# Designing a minibinder against a MoaD/ThiS family protein

The target was a MoaD/ThiS family protein from Symbiobacterium, one of a group of small sulfur carriers. Its site comprised a sheet face bearing aromatic and aliphatic side chains, together with neighbouring loops and a helical segment.

Target sequence: MVTVRLFGTLRLDARQRQVAVDASTVAEALQKTAAALGLPDAGPLQAATVYVNGERAGMRTRLRDGDELYLLSPAAGG

The 82-residue starting minibinder: HLSEEEEEEERRLRREARALHEFFEMLRSKRRKAAGAGGKRREKYKEVIAAAEAFYKKNRDAIDPDVYRSQIKNTRRLMAAL

This is the structural model for those sequences.
């Protein structure tokens, strides 16, 4: 079980600021997070910068029970 | 359409995201340097903690206290593993 926390403009579309999901990779966690939040797909989450326990992570990063994923929307400004 | 309240909230959330991006990138960079410091690793991890505290104090309005505490805990865990 891992905790996924949303920050920045990702919070505008989500009813929850965090969810707990059972996932072994970042990609799986984002899919399950989108489903839990009622989003039509994981695309907006996949565009976010992902940190796992403070380290930058990609979609194939493996997860352990108790890991914390922080999803940050792109910074303001184009 | 965004209402005026939603526009103000969006600006706050963008400020939060900007501050958190900077916070995590600063910590990631400093932790990487600390991990490579050989016999000075513990000392360098303590410097990471101090930098995190200083950054948090300057950015209290944008950085969630639980995120700050989690990052301190993560760095202490790395120190303990030495």
């Amino acid at each position: 079980m891992v905790t996924v926390r949303l920050f920045g403009t990702l919070r505008l579309d989500a009813r929850q600021r965090q969810v707990a999901v059972d996932a072994s990779t970042v990609a799986e966690a984002l899919q399950k997070t989108a489903a839990a939040l009622g989003l039509p797909d994981a695309g907006p989450l996949q565009a976010a910068t992902v940190y796992v326990n403070g380290e930058r992570a990609g979609m194939r990063t493996r997860l352990r029970d108790g890991d914390e994923l922080y999803l940050l929307s792109p910074a303001a400004g184009g | 359409h965004l209402s005026e309240e939603e526009e103000e909230e969006e600006r706050r959330l963008r400020r939060e995201a900007r501050a958190l991006h900077e916070f995590f990138e600063m910590l990631r960079s400093k932790r990487r340097k600390a991990a490579g410091a050989g016999g000075k690793r513990r000392e360098k991890y303590k410097e990471v903690i101090a930098a995190a505290e200083a950054f948090y104090k300057k950015n209290r309005d944008a950085i969630d206290p639980d995120v700050y505490r989690s990052q301190i805990k993560n760095t202490r865990r790395l120190m303990a593993a030495l």

All structures and binding judgements here came from computation, not experiment.

Binder helix 1 initially ran from target L12, across target F7 and L72, to target Y51 and R56. Helix 3 lay against target Y70 and N53. Below, residues belong to the binder unless introduced as the target's.

## Helix 1 across the site

Trial 1 combined L13->R, E16->P, F24->Y and S70->Y. L13 had packed against target G8, R11 and L12, E16 against target F7, G8 and R11, and F24 against target Y51, G54, Y70 and L72. S70 had hydrogen-bonded to target E68 and Y70. The variant was a far poorer predicted binder than the start, with no reliable placement. Proline may have disrupted helix 1, and arginine may have repelled target R11.

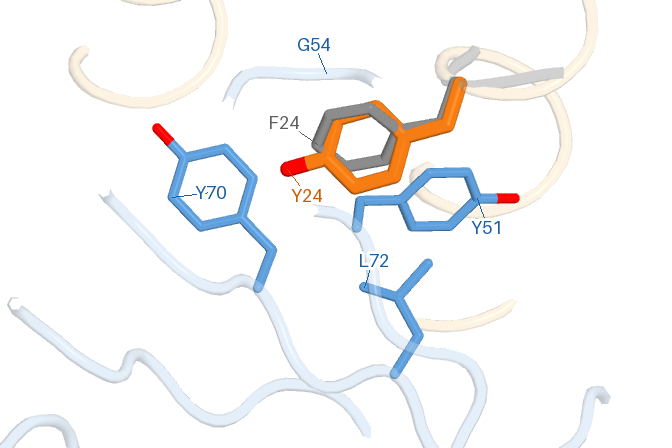
F24->Y overlaid on the earlier pose near target Y51, Y70 and L72, with the old side chain gray, the new orange and target residues blue. Each close-up shows one of several predicted models, with close polar atoms joined by dashes; the discussion ignores those that don't recur across predictions.

Trial 2 made E10->D, L13->M, A17->D and E25->D. E10 and L13 had rested on target L12, A17 had grazed target S73, and E25 had bonded to target Y51 and R56. The set was predicted to be damaging. D17 gained hydrogen bonds to target S73, and R31 paired with target E55, but packing on target L12 faded and D25 lost both bonds. Aspartate was probably too short at position 25.

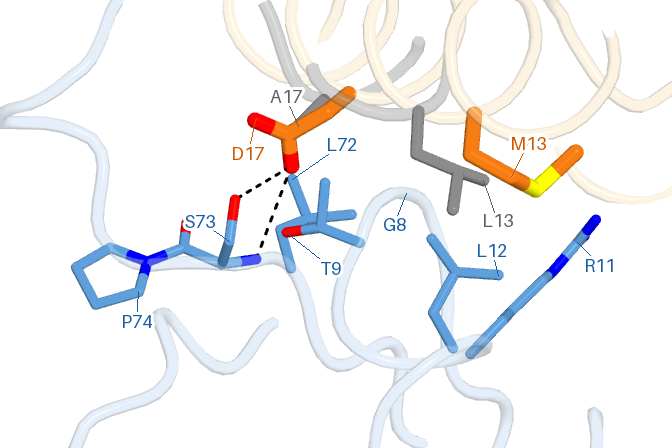
L13->M and A17->D near target G8, R11, L12 and S73.

Trial 3 introduced E16->H, L20->Y, E25->H and Q71->E. The glutamates had formed salt bridges with target R11 and R56, L20 had lain on target F7 and L72, and Q71 had brushed target G54 and Y70. By the model, binding became much less likely. No dependable complex emerged, perhaps because mostly neutral histidines could not replace the acids, or tyrosine crowded the sheet.

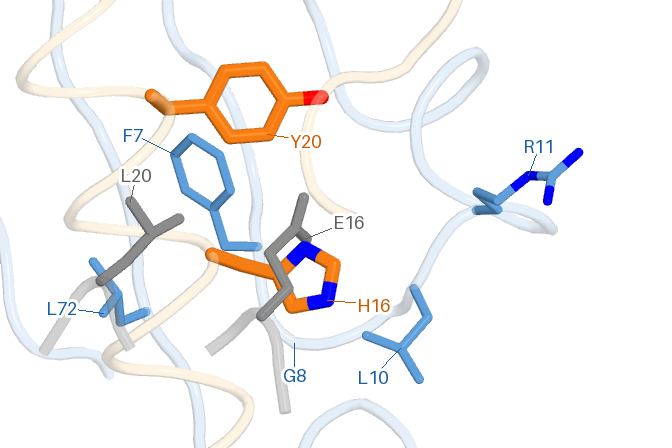
E16->H and L20->Y beside target F7, R11 and L72.

Trial 4 paired L13->I, at the contact with target G8, R11 and L12, with E25->K, at the salt bridge to target R56. This was a far poorer predicted binder, and its position was uncertain. Lysine plausibly turned attraction into repulsion, although the branched isoleucine could also have fitted badly.

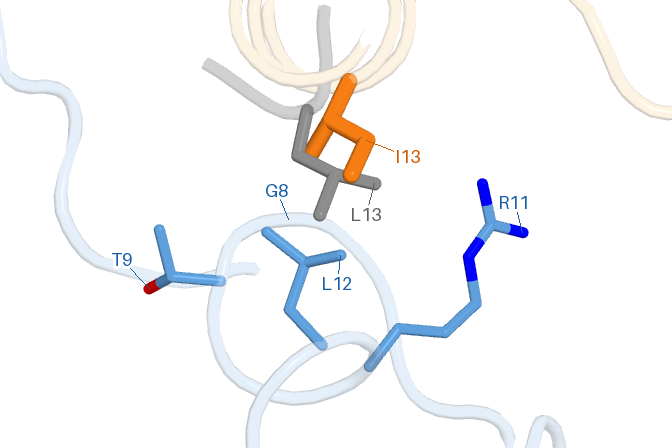
L13->I against target G8, R11 and L12.

Trial 5 tested E9->G, E16->I, F24->L and R28->F. E9 had skimmed target L12, E16 had paired with target R11, F24 had covered target Y51 and Y70, and R28 had leaned on target R56. The combination was predicted to be severely damaging and gave no trustworthy pose. Losing the E16 salt bridge and loosening the helix with glycine were possible causes.

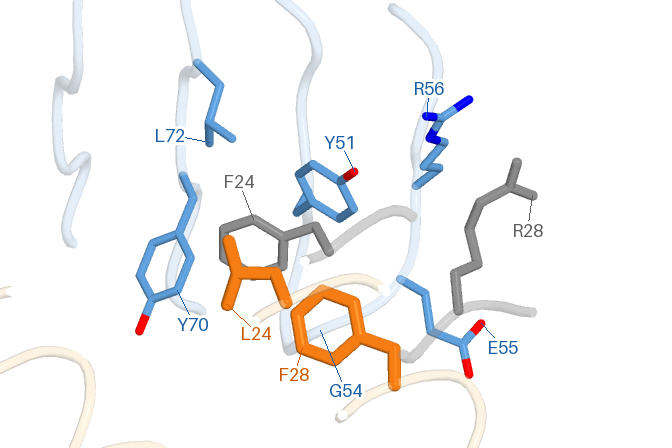
F24->L and R28->F near target Y51, R56 and Y70.

Trial 6 brought L13->A, F24->L, E43->K and K58->E. L13 had met target G8, R11 and L12, and F24 target Y51, G54, Y70 and L72; the other two, in helix 2, had no lasting contact. The result was a better predicted binder and became the running best, with all four replacements carried forward. A13 kept target G8 and L12, L24 kept both tyrosines, and E9 settled onto target L12. Hydrogen bonds from E16 to target G8 and from S70 to target Y70 disappeared. Smaller side chains may have seated the helix more comfortably, though no replacement was isolated.

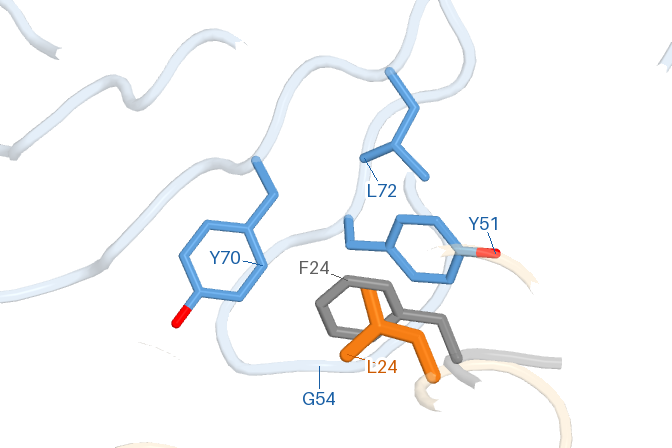
F24->L among target Y51, G54, Y70 and L72.

## The rim and helix 3

Trial 7 made E9->S, where glutamate had packed against target L12, and Q71->E, where glutamine had lightly touched target N53, G54 and Y70. By the model, it was less likely to bind than the running best. E71 kept the same faint contacts, while S9 hardly reached target L12. That lost packing, or the new charge on helix 3, may have been responsible.

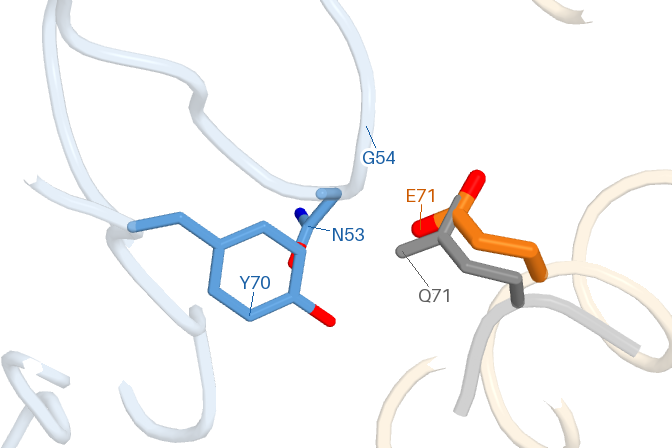
Q71->E beside target N53, G54 and Y70.

Trial 8 combined E10->L, R28->E, G36->K and E53->K. E10 had grazed target T9 and L12, and R28 had pressed against target E55 and the like-charged target R56. The others had no stable contact. The set was predicted to be advantageous and became the running best. E28 hydrogen-bonded to the backbone of target R56, and E16 regained its bond to target G8, although R14 eased off target T9. Relief of arginine repulsion was a plausible contributor, even with E28 now near the acidic target E55.

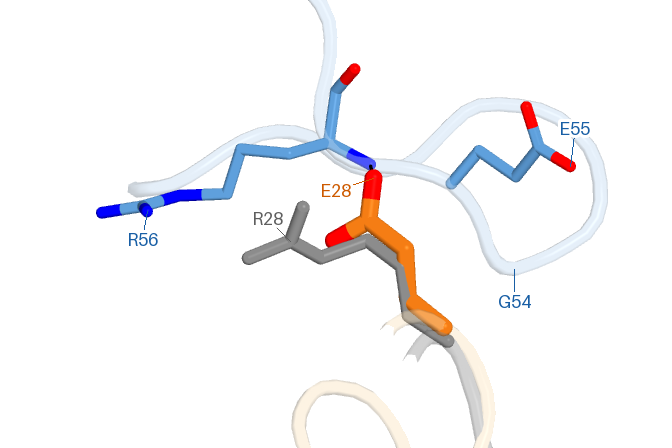
R28->E next to target G54, E55 and R56.

Trial 9 tried E16->R, D66->N, S70->L and N74->H. E16 had engaged target F7, G8 and R11. In helix 3, D66 had brushed target R5, while S70 and N74 had hydrogen-bonded to target E68 and N53, respectively. The variant was a much poorer predicted binder. Helix 3 found new contacts around target G54 and Y70, but R16 held none, and E9 and A13 lost packing. Repulsion from target R11 probably displaced that part of helix 1.

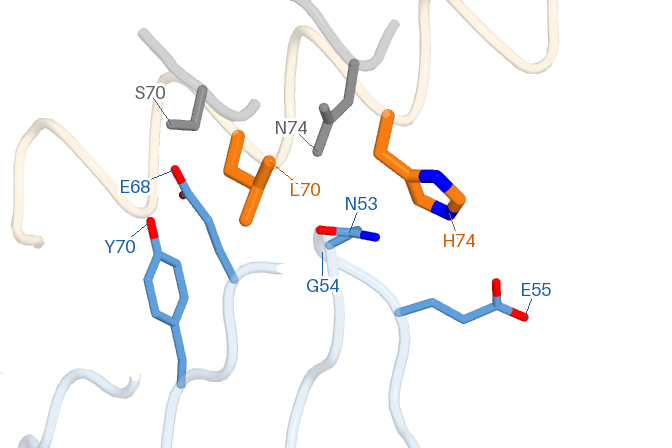
S70->L and N74->H near target N53, G54, E55 and Y70.

Trial 10 changed two marginal contacts, with R14->L near target T9 and D66->S near target R5. The pair was predicted to be damaging. L14 reached target P74 and S66 hydrogen-bonded to target R5, but E16 let go of target F7 and G8. The peripheral gains apparently did not repay that loss.

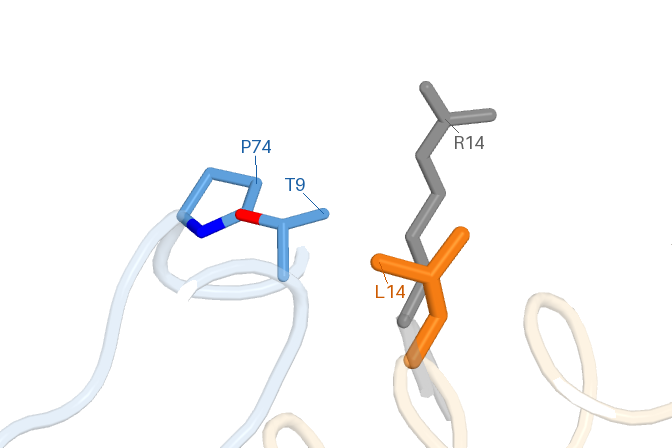
R14->L with target T9 and P74.

## The middle and early turns of helix 1

Trial 11 introduced L10->M, L24->P, E25->Q and E28->D. L10 had skimmed target T9 and L12, L24 had packed against target Y51 and Y70, and both glutamates had bonded to target R56. The model made binding far less likely and could not place the binder reliably. Proline, lacking a backbone amide hydrogen, probably distorted the helix, while glutamine could not preserve the salt bridge.

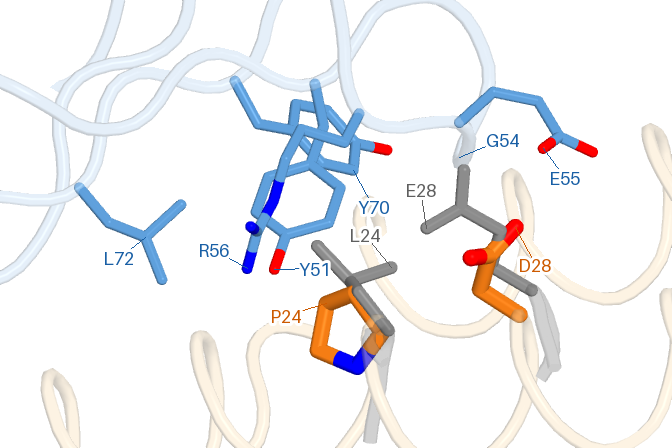
E28->D and L24->P near target Y51, R56 and Y70.

Trial 12 made E9->R, R14->Q, E16->R and L20->M. E9 had met target L12, R14 had grazed target T9, E16 had paired with target R11, and L20 had covered target F7 and L72. This far poorer predicted binder had no settled pose. As in trial 9, arginine facing target R11 was a likely liability.

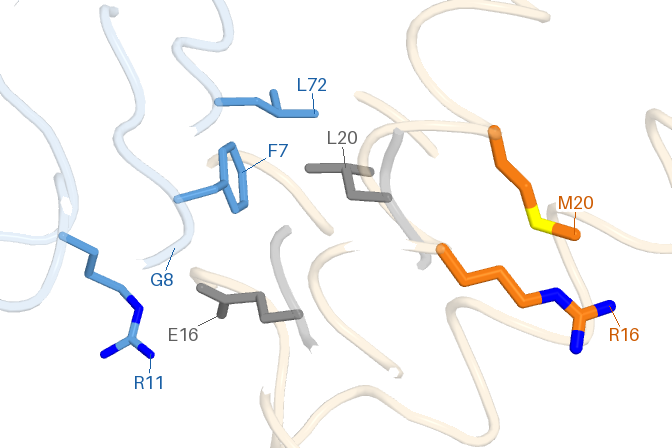
E16->R and L20->M overlaid on the earlier pose by target F7, R11 and L72.

Trial 13 tested E9->Y, A13->V, L20->F and Q71->L. E9 and A13 had shared target L12, with A13 also against target G8. L20 had rested on target F7 and L72, and Q71 had brushed target Y70. The replacements were predicted to be highly damaging, leaving the arrangement unresolved. Extra bulk at positions 13 and 20 may have held the helix off the surface.

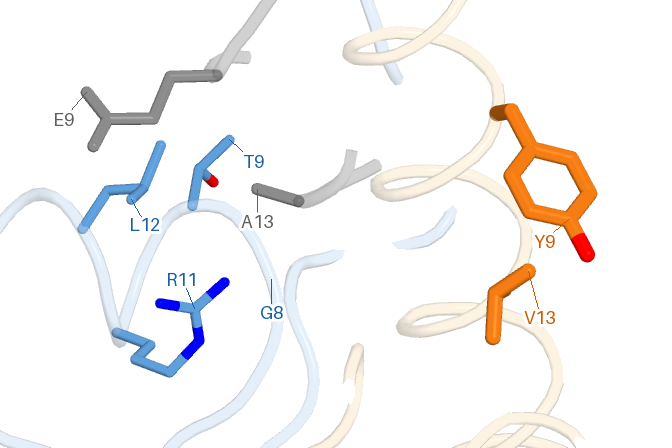
A13->V and E9->Y superimposed on the earlier pose near target G8 and L12.

Trial 14 paired A19->V in helix 1 with K73->R in helix 3. Neither old residue had touched the target consistently. By the model, this variant was more likely to bind, and it became the running best. Neither new residue made a lasting contact, but D66 gained a salt bridge to target R5. The contacts did not explain how; the effect was presumably indirect.

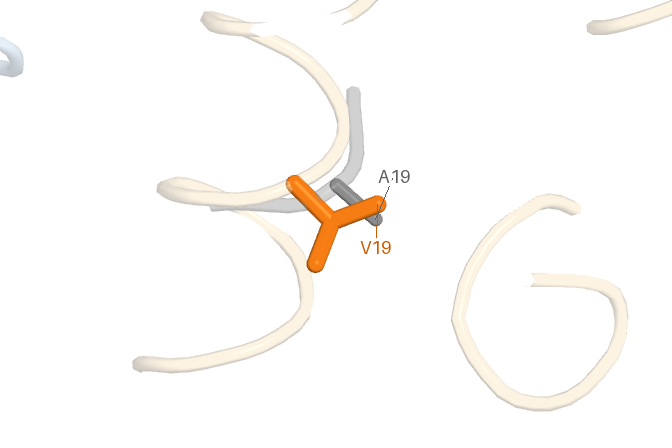
A19->V, with no target residue near enough to draw.

Trial 15 combined E4->P, L10->E, H21->P and E28->R. E4 had no regular partner, L10 had grazed target T9 and L12, H21 had hydrogen-bonded to target Y51, and E28 by then only brushed target E55 and R56. The outcome was a far poorer predicted binder without a credible pose. Since two replacements merely restored starting residues, suspicion fell on the prolines, especially the one in mid-helix.

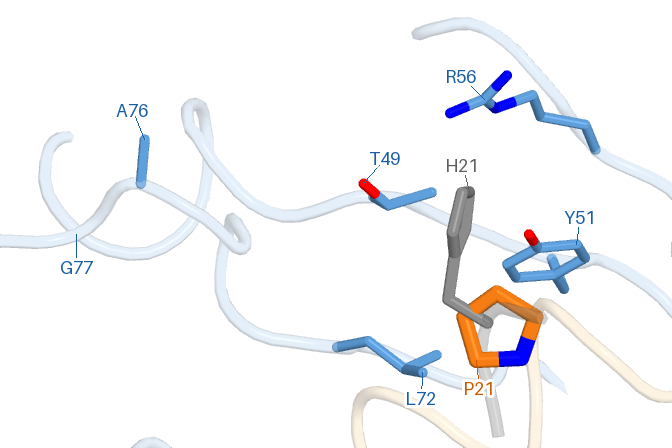
H21->P near target T49, Y51 and L72.

Trial 16 brought L10->V, A13->N, L24->I and S70->N. A13 had sat against target G8 and L12, and L24 against target Y51. L10 had lightly touched target T9 and L12, and S70 target E68 and Y70. The set was predicted to be very damaging, and no clear complex formed. Asparagine may have fitted position 13 poorly, and valine and isoleucine favor helices less than leucine does.

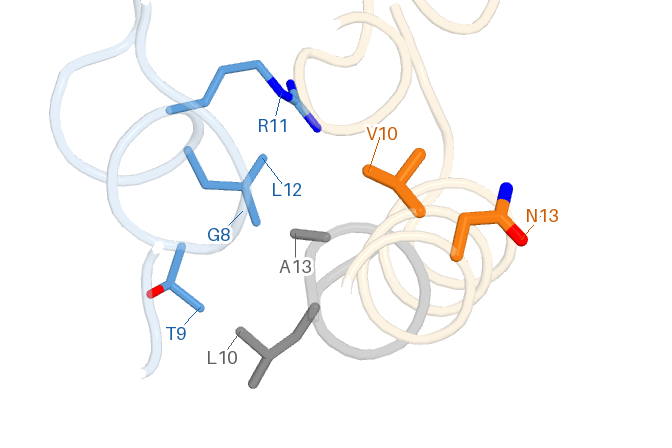
A13->N and L10->V laid over the earlier pose beside target G8, T9 and L12.

## The hydrophobic patch on the sheet

Trial 17 made L10->P, at a faint contact with target T9 and L12, and L20->N, where leucine had packed among target F7, Y70 and L72. Binding was much less likely by the model, which found no reliable placement. A polar amide probably suited this patch badly, but proline could also have disturbed the helix.

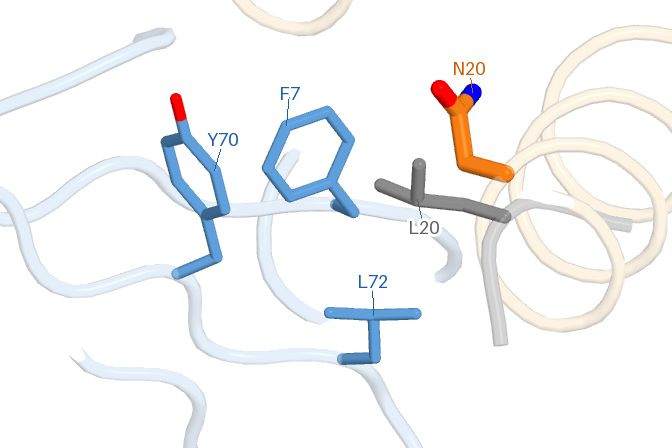
L20->N over target F7, Y70 and L72.

Trial 18 introduced E16->V, L20->E, H21->W and N74->T. E16 had bridged to target R11, L20 had covered that same patch, and H21 and N74 had hydrogen-bonded to target Y51 and N53, respectively. The variant was a far poorer predicted binder, with no dependable pose. Removing a salt bridge while putting charge on a hydrophobic surface offered a likely explanation.

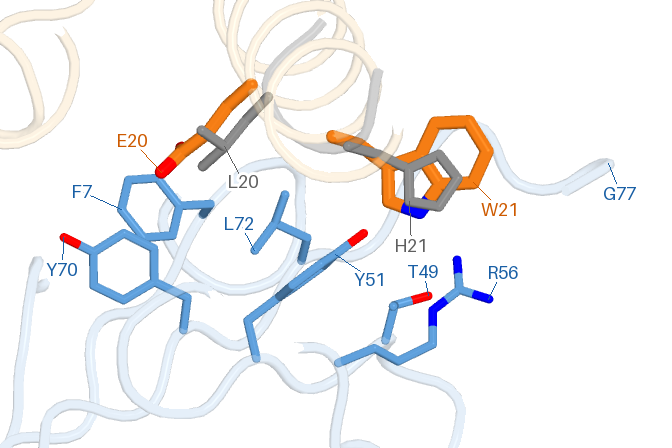
H21->W and L20->E near target F7, Y51, Y70 and L72.

## The whole interface

The best design came from trial 14 and was a far better predicted binder than the start. It carried E10->L, L13->A, A19->V, F24->L, R28->E, G36->K, E43->K, E53->K, K58->E and K73->R.

Final sequence: HLSEEEEEELRRARREARVLHEFLEMLESKRRKAAKAGGKRRKKYKEVIAAAKAFYKENRDAIDPDVYRSQIRNTRRLMAAL

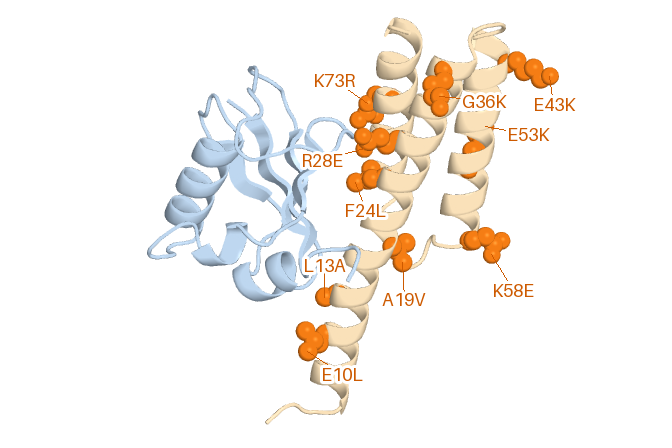
The final complex, with the target pale blue, the binder pale orange and side chains that differ from the start as orange spheres.

The predictions favored an unbroken helix with a compact hydrophobic face: alanine at 13 against target G8 and L12, leucine at 20 on target F7, Y70 and L72, and leucine at 24 on target Y51. Glutamates flanked the leucines, with E16 reaching target R11 and the backbone of target G8, and E25 reaching target R56. Both E25 and H21 hydrogen-bonded to target Y51.

Helix 3 and its preceding loop supplied a second strip. D64 and D66 paired with target R17 and R5, V67 packed against target F7 and Y70, Q71 hydrogen-bonded to target Y70, and N74 and R77 bonded to the backbone of target N53.

The predictions disfavored variants with proline in helix 1, without glutamate at 16 or 25, or with leucine 20 replaced. Because replacements always came in groups, these preferences remained inferences. Together they pointed to modest aliphatic side chains over the sheet and acids long enough to reach the target's arginines.